Q: The target is a ryanodine receptor Ryr domain-containing protein from Maricaulaceae: MRGQKIWRRSKLTEPGIDQNRLLLIAHVCHEAMRAYRAALGEDELPPWDEAEPWQVESTLAAVRFRMAHPDAPPGVQHEQWMEEKRASGWRHGAVRDNARKMHPMMMPFNDLPDTEKRKDVLIQKVVDAFLEDV

The starting binder is a nanobody, numbered sequentially along its chain: DVQLVESGGGLVQAGGSLGLSCAASGTKFIFRSWGWYRQAPGKQREMVATSFTEGMTFYADSAKGRFTISRDNAKNTVYLQMNSLKPEDTAVYYCNYFEILSPDDAASYWGQGTQVTVSS

Computed backbone of the complex, before any changes:
Amino acid sequence: MRGQKIWRRSKLTEPGIDQNRLLLIAHVCHEAMRAYRAALGEDELPPWDEAEPWQVESTLAAVRFRMAHPDAPPGVQHEQWMEEKRASGWRHGAVRDNARKMHPMMMPFNDLPDTEKRKDVLIQKVVDAFLEDV
Amino acid sequence: DVQLVESGGGLVQAGGSLGLSCAASGTKFIFRSWGWYRQAPGKQREMVATSFTEGMTFYADSAKGRFTISRDNAKNTVYLQMNSLKPEDTAVYYCNYFEILSPDDAASYWGQGTQVTVSS
């Protein structure tokens, strides 16, 4: 999708004030995560305007969750993701295997490496900063 | 056993319209984000339109104003209505959906594609 900048001059077909704000927050979250992963030496995320649709959806979901649950402690969204995936037959595996429904992050939040926990916290802090401006 | 079946492709004159559909089996559309991509000869596959699970839609600049993505959750089908077609829209069109596996990971699924040819 390199040549497909979903967000360049395109807007949502029916943008509202809340949707524009949601997209702004998601944009900042994505770029913050991109910078953090680069600093950790992990695989490079694309710039926001080149992000794949699933990356956009994942970031929007995280922003929506935090906006709806501003007092939730870190890890609540991860635990909900795990419960949903477990109900669908997913389990822990050291290497992702979609055919066998195995994923390396299928573990309790508190058991994740600190760098992975920090990613969750980073998103929450960015969202909180925008909520404090209201 | 997830299968995606595209239909509606064909030959159309410039300025004309064409409707594509993609039916899924083995998964429920309501829990997925769907999209249409296209690939013209010698070019990279590009996103044309995406319908996210909560109804938000996104379009490539080349499609905005001319194409409309929609979905029918009851029929487990996603659609792409293409109007004011141009020869530059000639491509194989692919239906796609993805499943978020974690905040930084997803699985993507593709159909076999349907040819759209726009003659001048």

A: Every structure and outcome here is a computed prediction rather than a measurement.

Q: Consider valine in place of Ile100, which lies in the binder's CDR3 loop against target Trp54 and Ser58. Does it raise, lower or preserve binding?

A: It preserves predicted binding, and the starting design remains the template for further substitutions. Valine trades target Trp54 for Glu57, keeping Ser58 and a backbone hydrogen bond to Lys85. The missing methyl group seems dispensable.

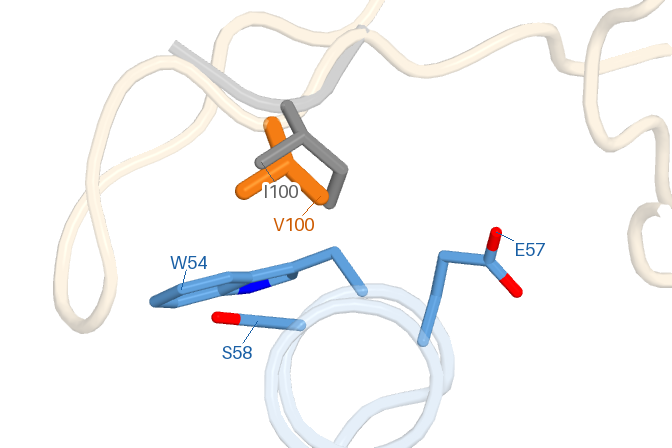
Valine (orange) in place of Ile100 (gray), with target Trp54, Glu57 and Ser58 (blue). Each close-up shows one of several predicted models, with close polar atoms joined by dashes; only those that persist from model to model count as bonds in the text.

Q: In CDR3, Phe98 touches target Pro53, Trp54 and Glu57, Ser102 meets Trp81 and His103, and Asp105 pairs with Arg96. Tell me whether threonine in place of Phe98, leucine in place of Ile100, tryptophan in place of Ser102 and glutamine in place of Asp105 help or harm.

A: They harm predicted binding severely, leaving no reliable pose. Lost charge or added bulk could contribute, but neither is isolated.

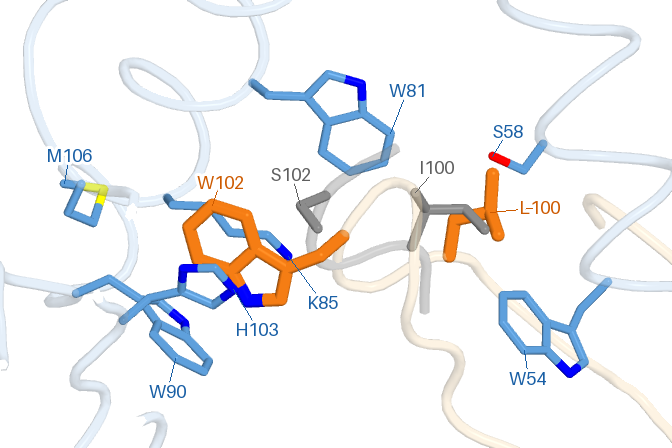
Leucine in place of Ile100 and tryptophan in place of Ser102, with target Trp54, Trp81 and His103.

Q: Does alanine in place of Phe98, removing the ring beside target Trp54, enhance binding?

A: No, it reduces modelled binding. Alanine still touches target Trp54 but loses Pro53 and Glu57, suggesting that the ring usefully fills space against this helix.

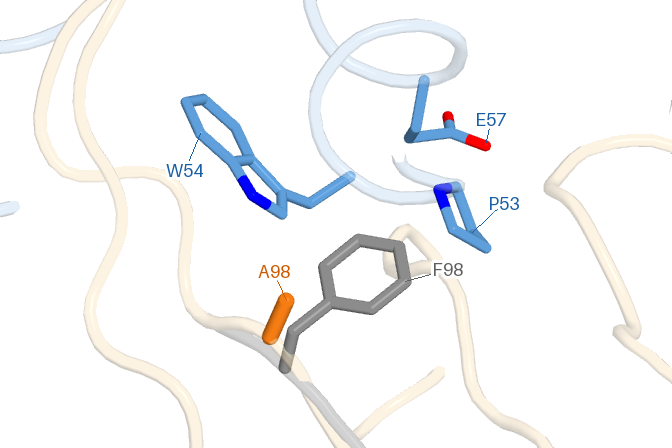
Alanine in place of Phe98, with target Pro53, Trp54 and Glu57.

Q: Binder Ser102 rests against target Trp81 and hydrogen-bonds to His103. Would glycine in its place make binding worse or better?

A: Worse, by prediction. Glycine only grazes target Ser58 and Trp81. The lost hydrogen bond and a floppier loop may both matter.

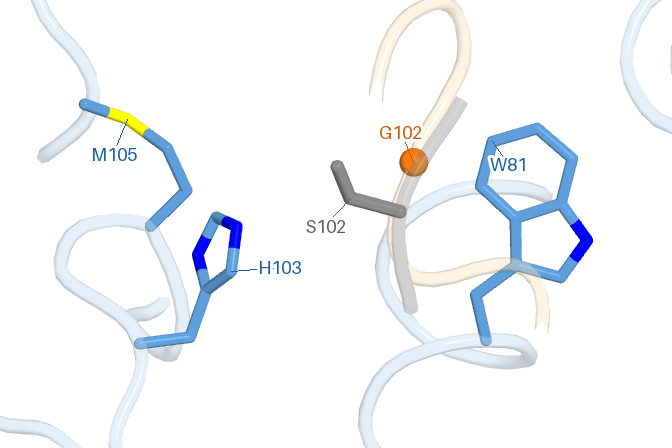
Glycine in place of Ser102, with target Trp81 and His103.

Q: Consider tyrosine in place of Asp105, the binder's salt-bridge partner for target Arg96. What happens to binding?

A: Predicted binding falls steeply, and the candidate cannot be placed with confidence. Neutral tyrosine cannot form that salt bridge, and its ring may fit poorly.

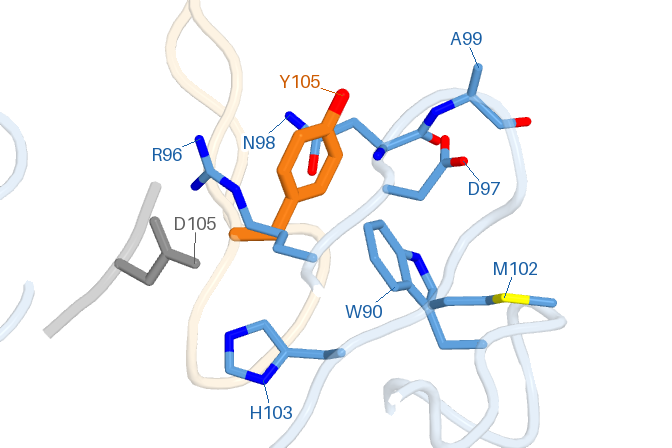
Tyrosine in place of Asp105, overlaid on the template's pose, with target Arg96 and Asn98.

Q: In CDR2, Thr50 touches target Pro53, and Met56 touches Gln19 and Leu23. In CDR3, Leu101 meets target Trp81 and Trp90. Do isoleucine in place of both Thr50 and Met56, tryptophan in place of Phe98 and phenylalanine in place of Leu101 help or harm?

A: They greatly harm computed binding, and no dependable pose emerges. Larger rings might crowd the interface, though no single substitution can be blamed.

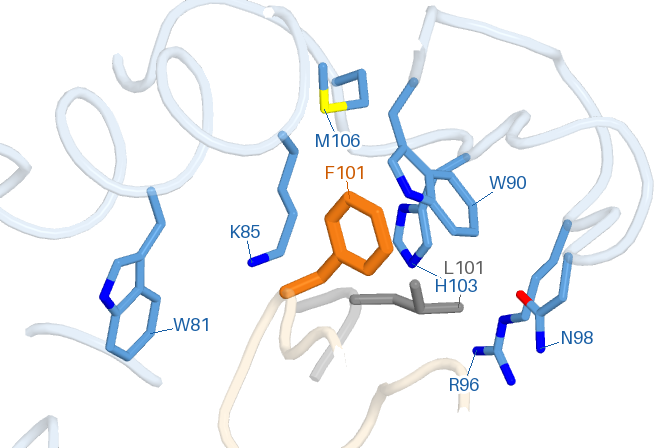
Phenylalanine in place of Leu101, with target Trp81, Lys85 and Trp90.

Q: Ser33 in CDR1 brushes target Glu57, while Phe52 in CDR2 contacts Trp7, Pro53, Val56 and Glu57. Is binding enhanced by asparagine in place of Ser33, methionine in place of Phe52, isoleucine in place of Met56 and valine in place of Phe98?

A: No, predicted binding is reduced. Binder Asn33 hydrogen-bonds to the backbone of target Pro53, but methionine loses Trp7, isoleucine makes only glancing contacts, and valine retains just Trp54. Thinner packing probably outweighs the gains.

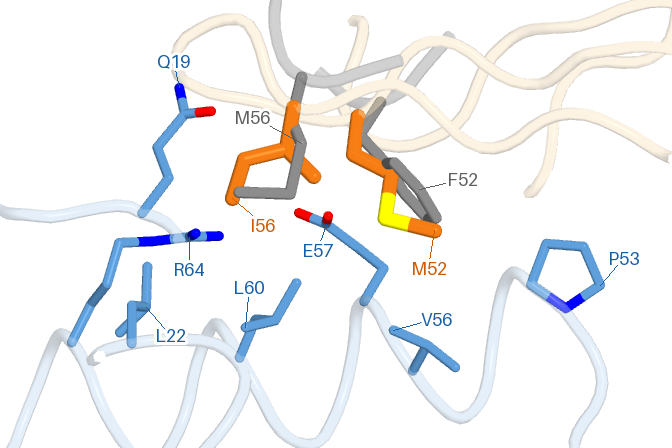
Methionine in place of Phe52 and isoleucine in place of Met56, with target Gln19, Pro53 and Glu57.

Q: Phe58 in CDR2 lies against target Ile6, Trp7 and Leu23, and Ala107 in CDR3 skims Asn98. Would binding be worse or better with leucine in place of Phe58, isoleucine in place of Leu101 and glutamate in place of both Asp105 and Ala107?

A: Neither, as modelled, so the template stays. Leucine has no steady contact, while isoleucine keeps target Trp81 and Trp90. Binder Glu105 retains the salt bridge, and the glutamates add hydrogen bonds to target His103 and Asn98. Gains and losses may cancel.

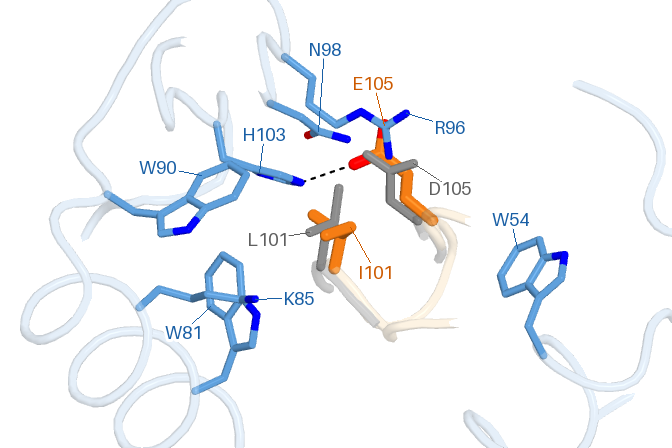
Isoleucine in place of Leu101 and glutamate in place of Asp105, with target Trp90, Arg96 and His103.

Q: Consider leucine in place of Phe52, whose ring meets target Trp7, Pro53, Val56 and Glu57. Does binding rise, fall or hold?

A: Predicted binding rises sharply, and this candidate becomes the template. Leucine touches only target Pro53 and Glu57, and binder Glu54 loses its salt bridge to target Arg64. However, binder Arg32 and the Thr53 backbone now engage target Glu57, and binder Ser33 reaches target Trp54. A smaller side chain may let the loops settle better against the helix.

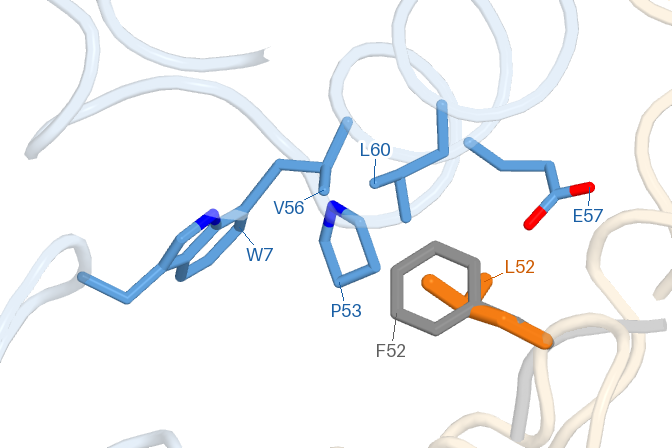
Leucine in place of Phe52, with target Trp7, Pro53, Val56 and Glu57.

Q: On this template, tell me whether glutamate alone in place of Asp105, opposite target Arg96, helps or harms.

A: It harms predicted binding badly, although the salt bridge survives. Binder Glu99 loses packing against target Trp90, as does binder Leu101 against target Lys85. The extra length may disturb the loop, but glutamate is tolerated in the earlier combination, so context seems to matter.

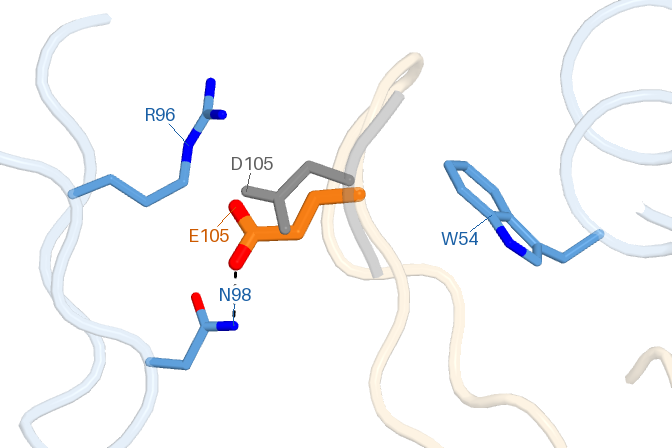
Glutamate in place of Asp105, with target Trp54, Arg96 and Asn98.

Q: Binder Met56 now touches target Gln19, Leu23 and Leu60. In CDR3, Ala106 meets target Trp54, and Tyr109 grazes Lys101. Do glutamine in place of Met56, tyrosine in place of Leu101, leucine in place of Ala106 and asparagine in place of Tyr109 enhance binding?

A: No, computed binding drops heavily, with no trustworthy pose. Crowding by the enlarged CDR3 side chains is one possibility.

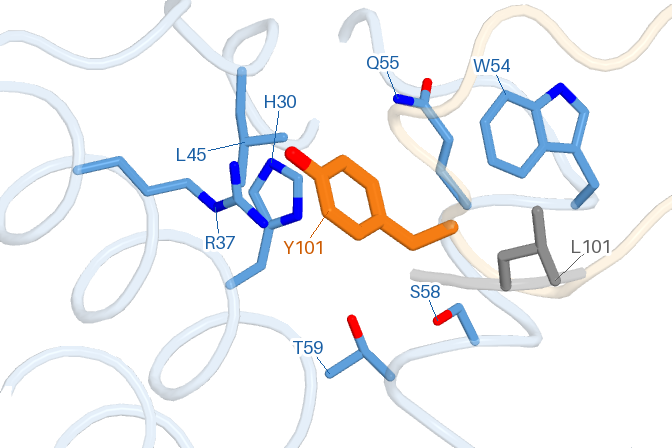
Tyrosine in place of Leu101, overlaid on the template's pose, with target Arg37, Trp54 and Ser58.

Q: Glu99 in CDR3 pairs with target Lys85 and hydrogen-bonds to Ser88 and Trp90. Would tyrosine in place of both Glu99 and Ala106, glutamine in place of Leu101 and glutamate in place of Tyr109 be worse or better?

A: Far worse, in the prediction. The pose shifts, and binder Tyr99 and Glu109 find no steady partners. Glutamine hydrogen-bonds to target Lys85 but leaves Trp90, while binder Tyr106 stays on target Trp54. Losing the contacts around Trp90 plausibly contributes.

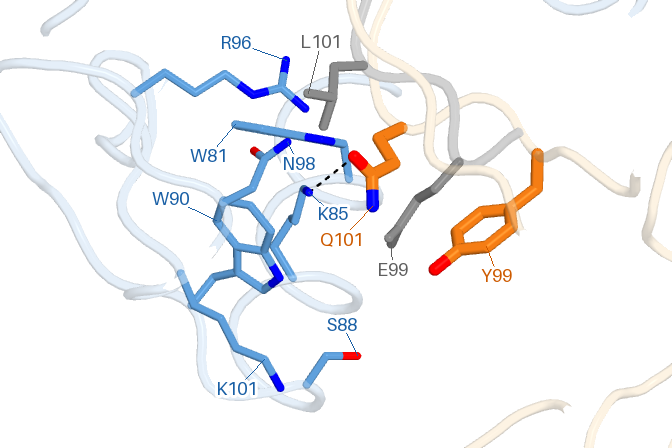
Glutamine in place of Leu101 and tyrosine in place of Glu99, with target Lys85, Ser88 and Trp90.

Q: Tyr59 in CDR2 touches target Thr13, and the backbone of Pro103 in CDR3 hydrogen-bonds to target Gln55. Consider asparagine in place of Tyr59, arginine in place of both Glu99 and Pro103, and phenylalanine in place of Leu101. How does binding respond?

A: It is predicted to fall greatly, and the pose is uncertain. Binder Arg99 might repel target Lys85, and removing proline might loosen the loop.

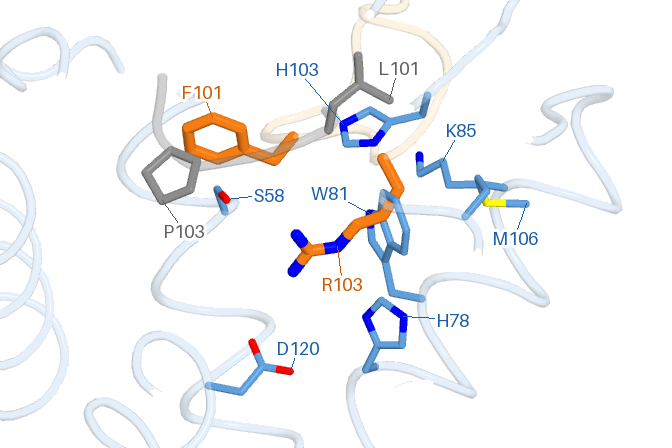
Arginine in place of Pro103 and phenylalanine in place of Leu101, overlaid on the template's pose, with target Trp81 and Lys85.

Q: Does tryptophan in place of Ala106, against target Trp54, enhance binding?

A: No, it strongly reduces modelled binding. The ring still meets Trp54, but binder Ser33, Leu52 and Ile100 lose contacts along that target helix. Its bulk probably disturbs how the loops sit.

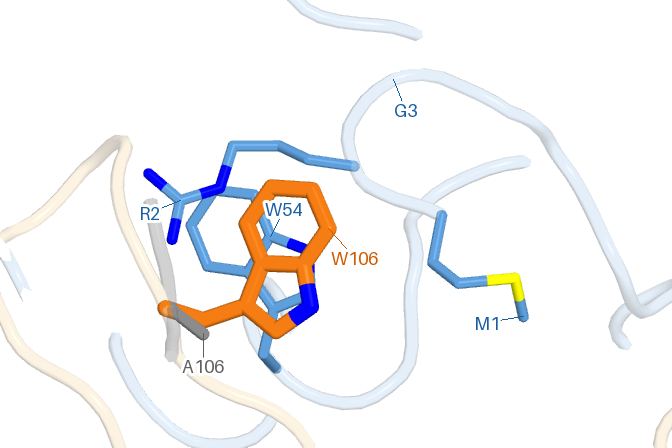
Tryptophan in place of Ala106, with target Arg2 and Trp54.

Q: Ile30 in CDR1 scarcely reaches target Glu84, and Thr53 in CDR2 hydrogen-bonds to target Glu57 and Arg64. Would glutamate in place of Ile30, leucine in place of Thr53 and isoleucine in place of both Met56 and Leu101 make binding worse or better?

A: Better, by prediction, and all four enter the template. Binder Glu30 has no steady partner, Leu53 keeps the backbone bond to target Glu57, and the isoleucines retain Gln19, Leu60, Trp81 and Trp90. The pose shifts, restoring binder Glu54's salt bridge to target Arg64 while breaking binder Glu99's to target Lys85. The new seating may explain the gain, which belongs to the set as a whole.

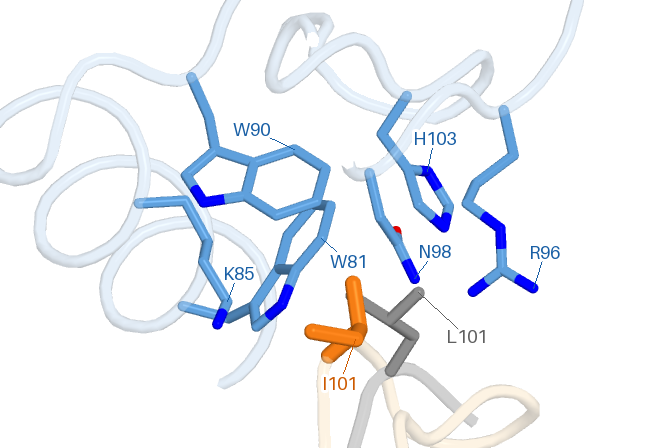
Isoleucine in place of Leu101, with target Trp81, Lys85 and Trp90.

Q: Consider isoleucine in place of Leu52, which now touches target Pro53, Val56 and Glu57. Does it raise, lower or preserve binding?

A: It lowers predicted binding. Isoleucine keeps target Pro53 and Glu57 but loses Val56, so branching nearer the backbone apparently fits less well.

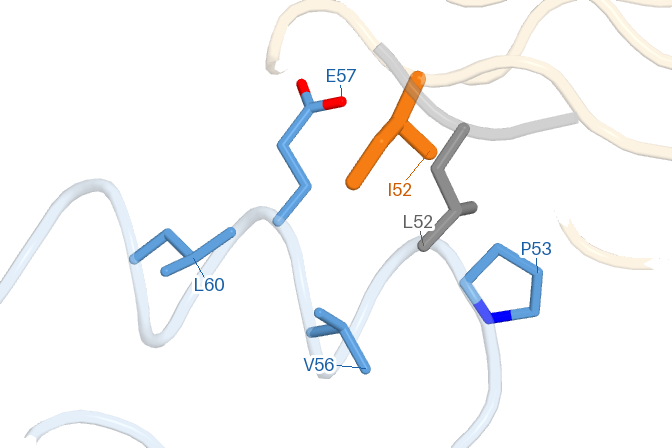
Isoleucine in place of Leu52, with target Pro53, Val56 and Glu57.

Q: Tell me whether leucine in place of Ile100, now against target Glu57 and Ser58, helps or harms.

A: Neither, really, as computed, so the template stands. Leucine contacts target Trp54 and Ser58, and its backbone hydrogen-bonds to Lys85. This position seems to accept several aliphatic shapes.

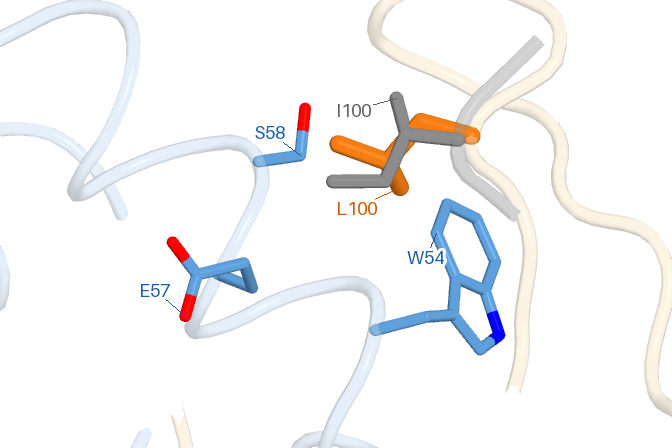
Leucine in place of Ile100, with target Trp54, Glu57 and Ser58.

Q: Which candidate is best overall?

A: The one carrying Glu30, Leu52, Leu53, Ile56 and Ile101 has a confidently modelled interface and is predicted to bind far better than the start: DVQLVESGGGLVQAGGSLGLSCAASGTKFEFRSWGWYRQAPGKQREMVATSLLEGITFYADSAKGRFTISRDNAKNTVYLQMNSLKPEDTAVYYCNYFEIISPDDAASYWGQGTQVTVSS

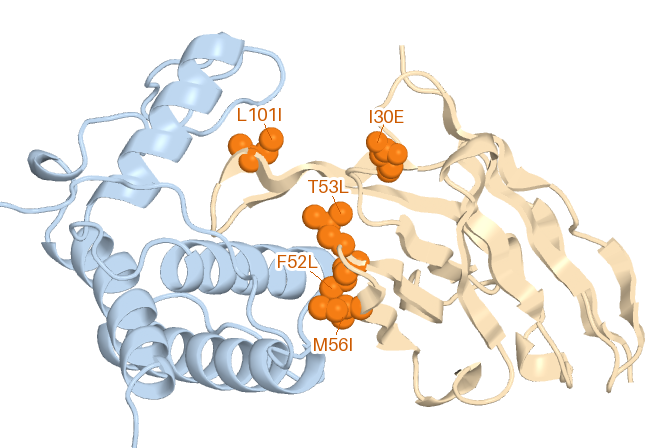
The final complex, with the target pale blue, the binder pale orange and the substituted side chains as orange spheres.

Q: What does this target want from a binder?

A: The predictions favor a close fit around the target helix from Pro53 to Ser58. On the binder, that means leucine at 52, phenylalanine at 98, a branched aliphatic residue at 100 and a small alanine at 106. They also favor leucine or isoleucine at 101 against target Trp90, serine at 102 bonding to target His103, and aspartate at 105 paired with target Arg96.

They disfavor stripping the side chains at 98 or 102, putting tryptophan at 106, and replacing Asp105 on its own, even with glutamate. Aromatics at 101 and loss of Glu99 also look risky, though that evidence comes only from combined substitutions.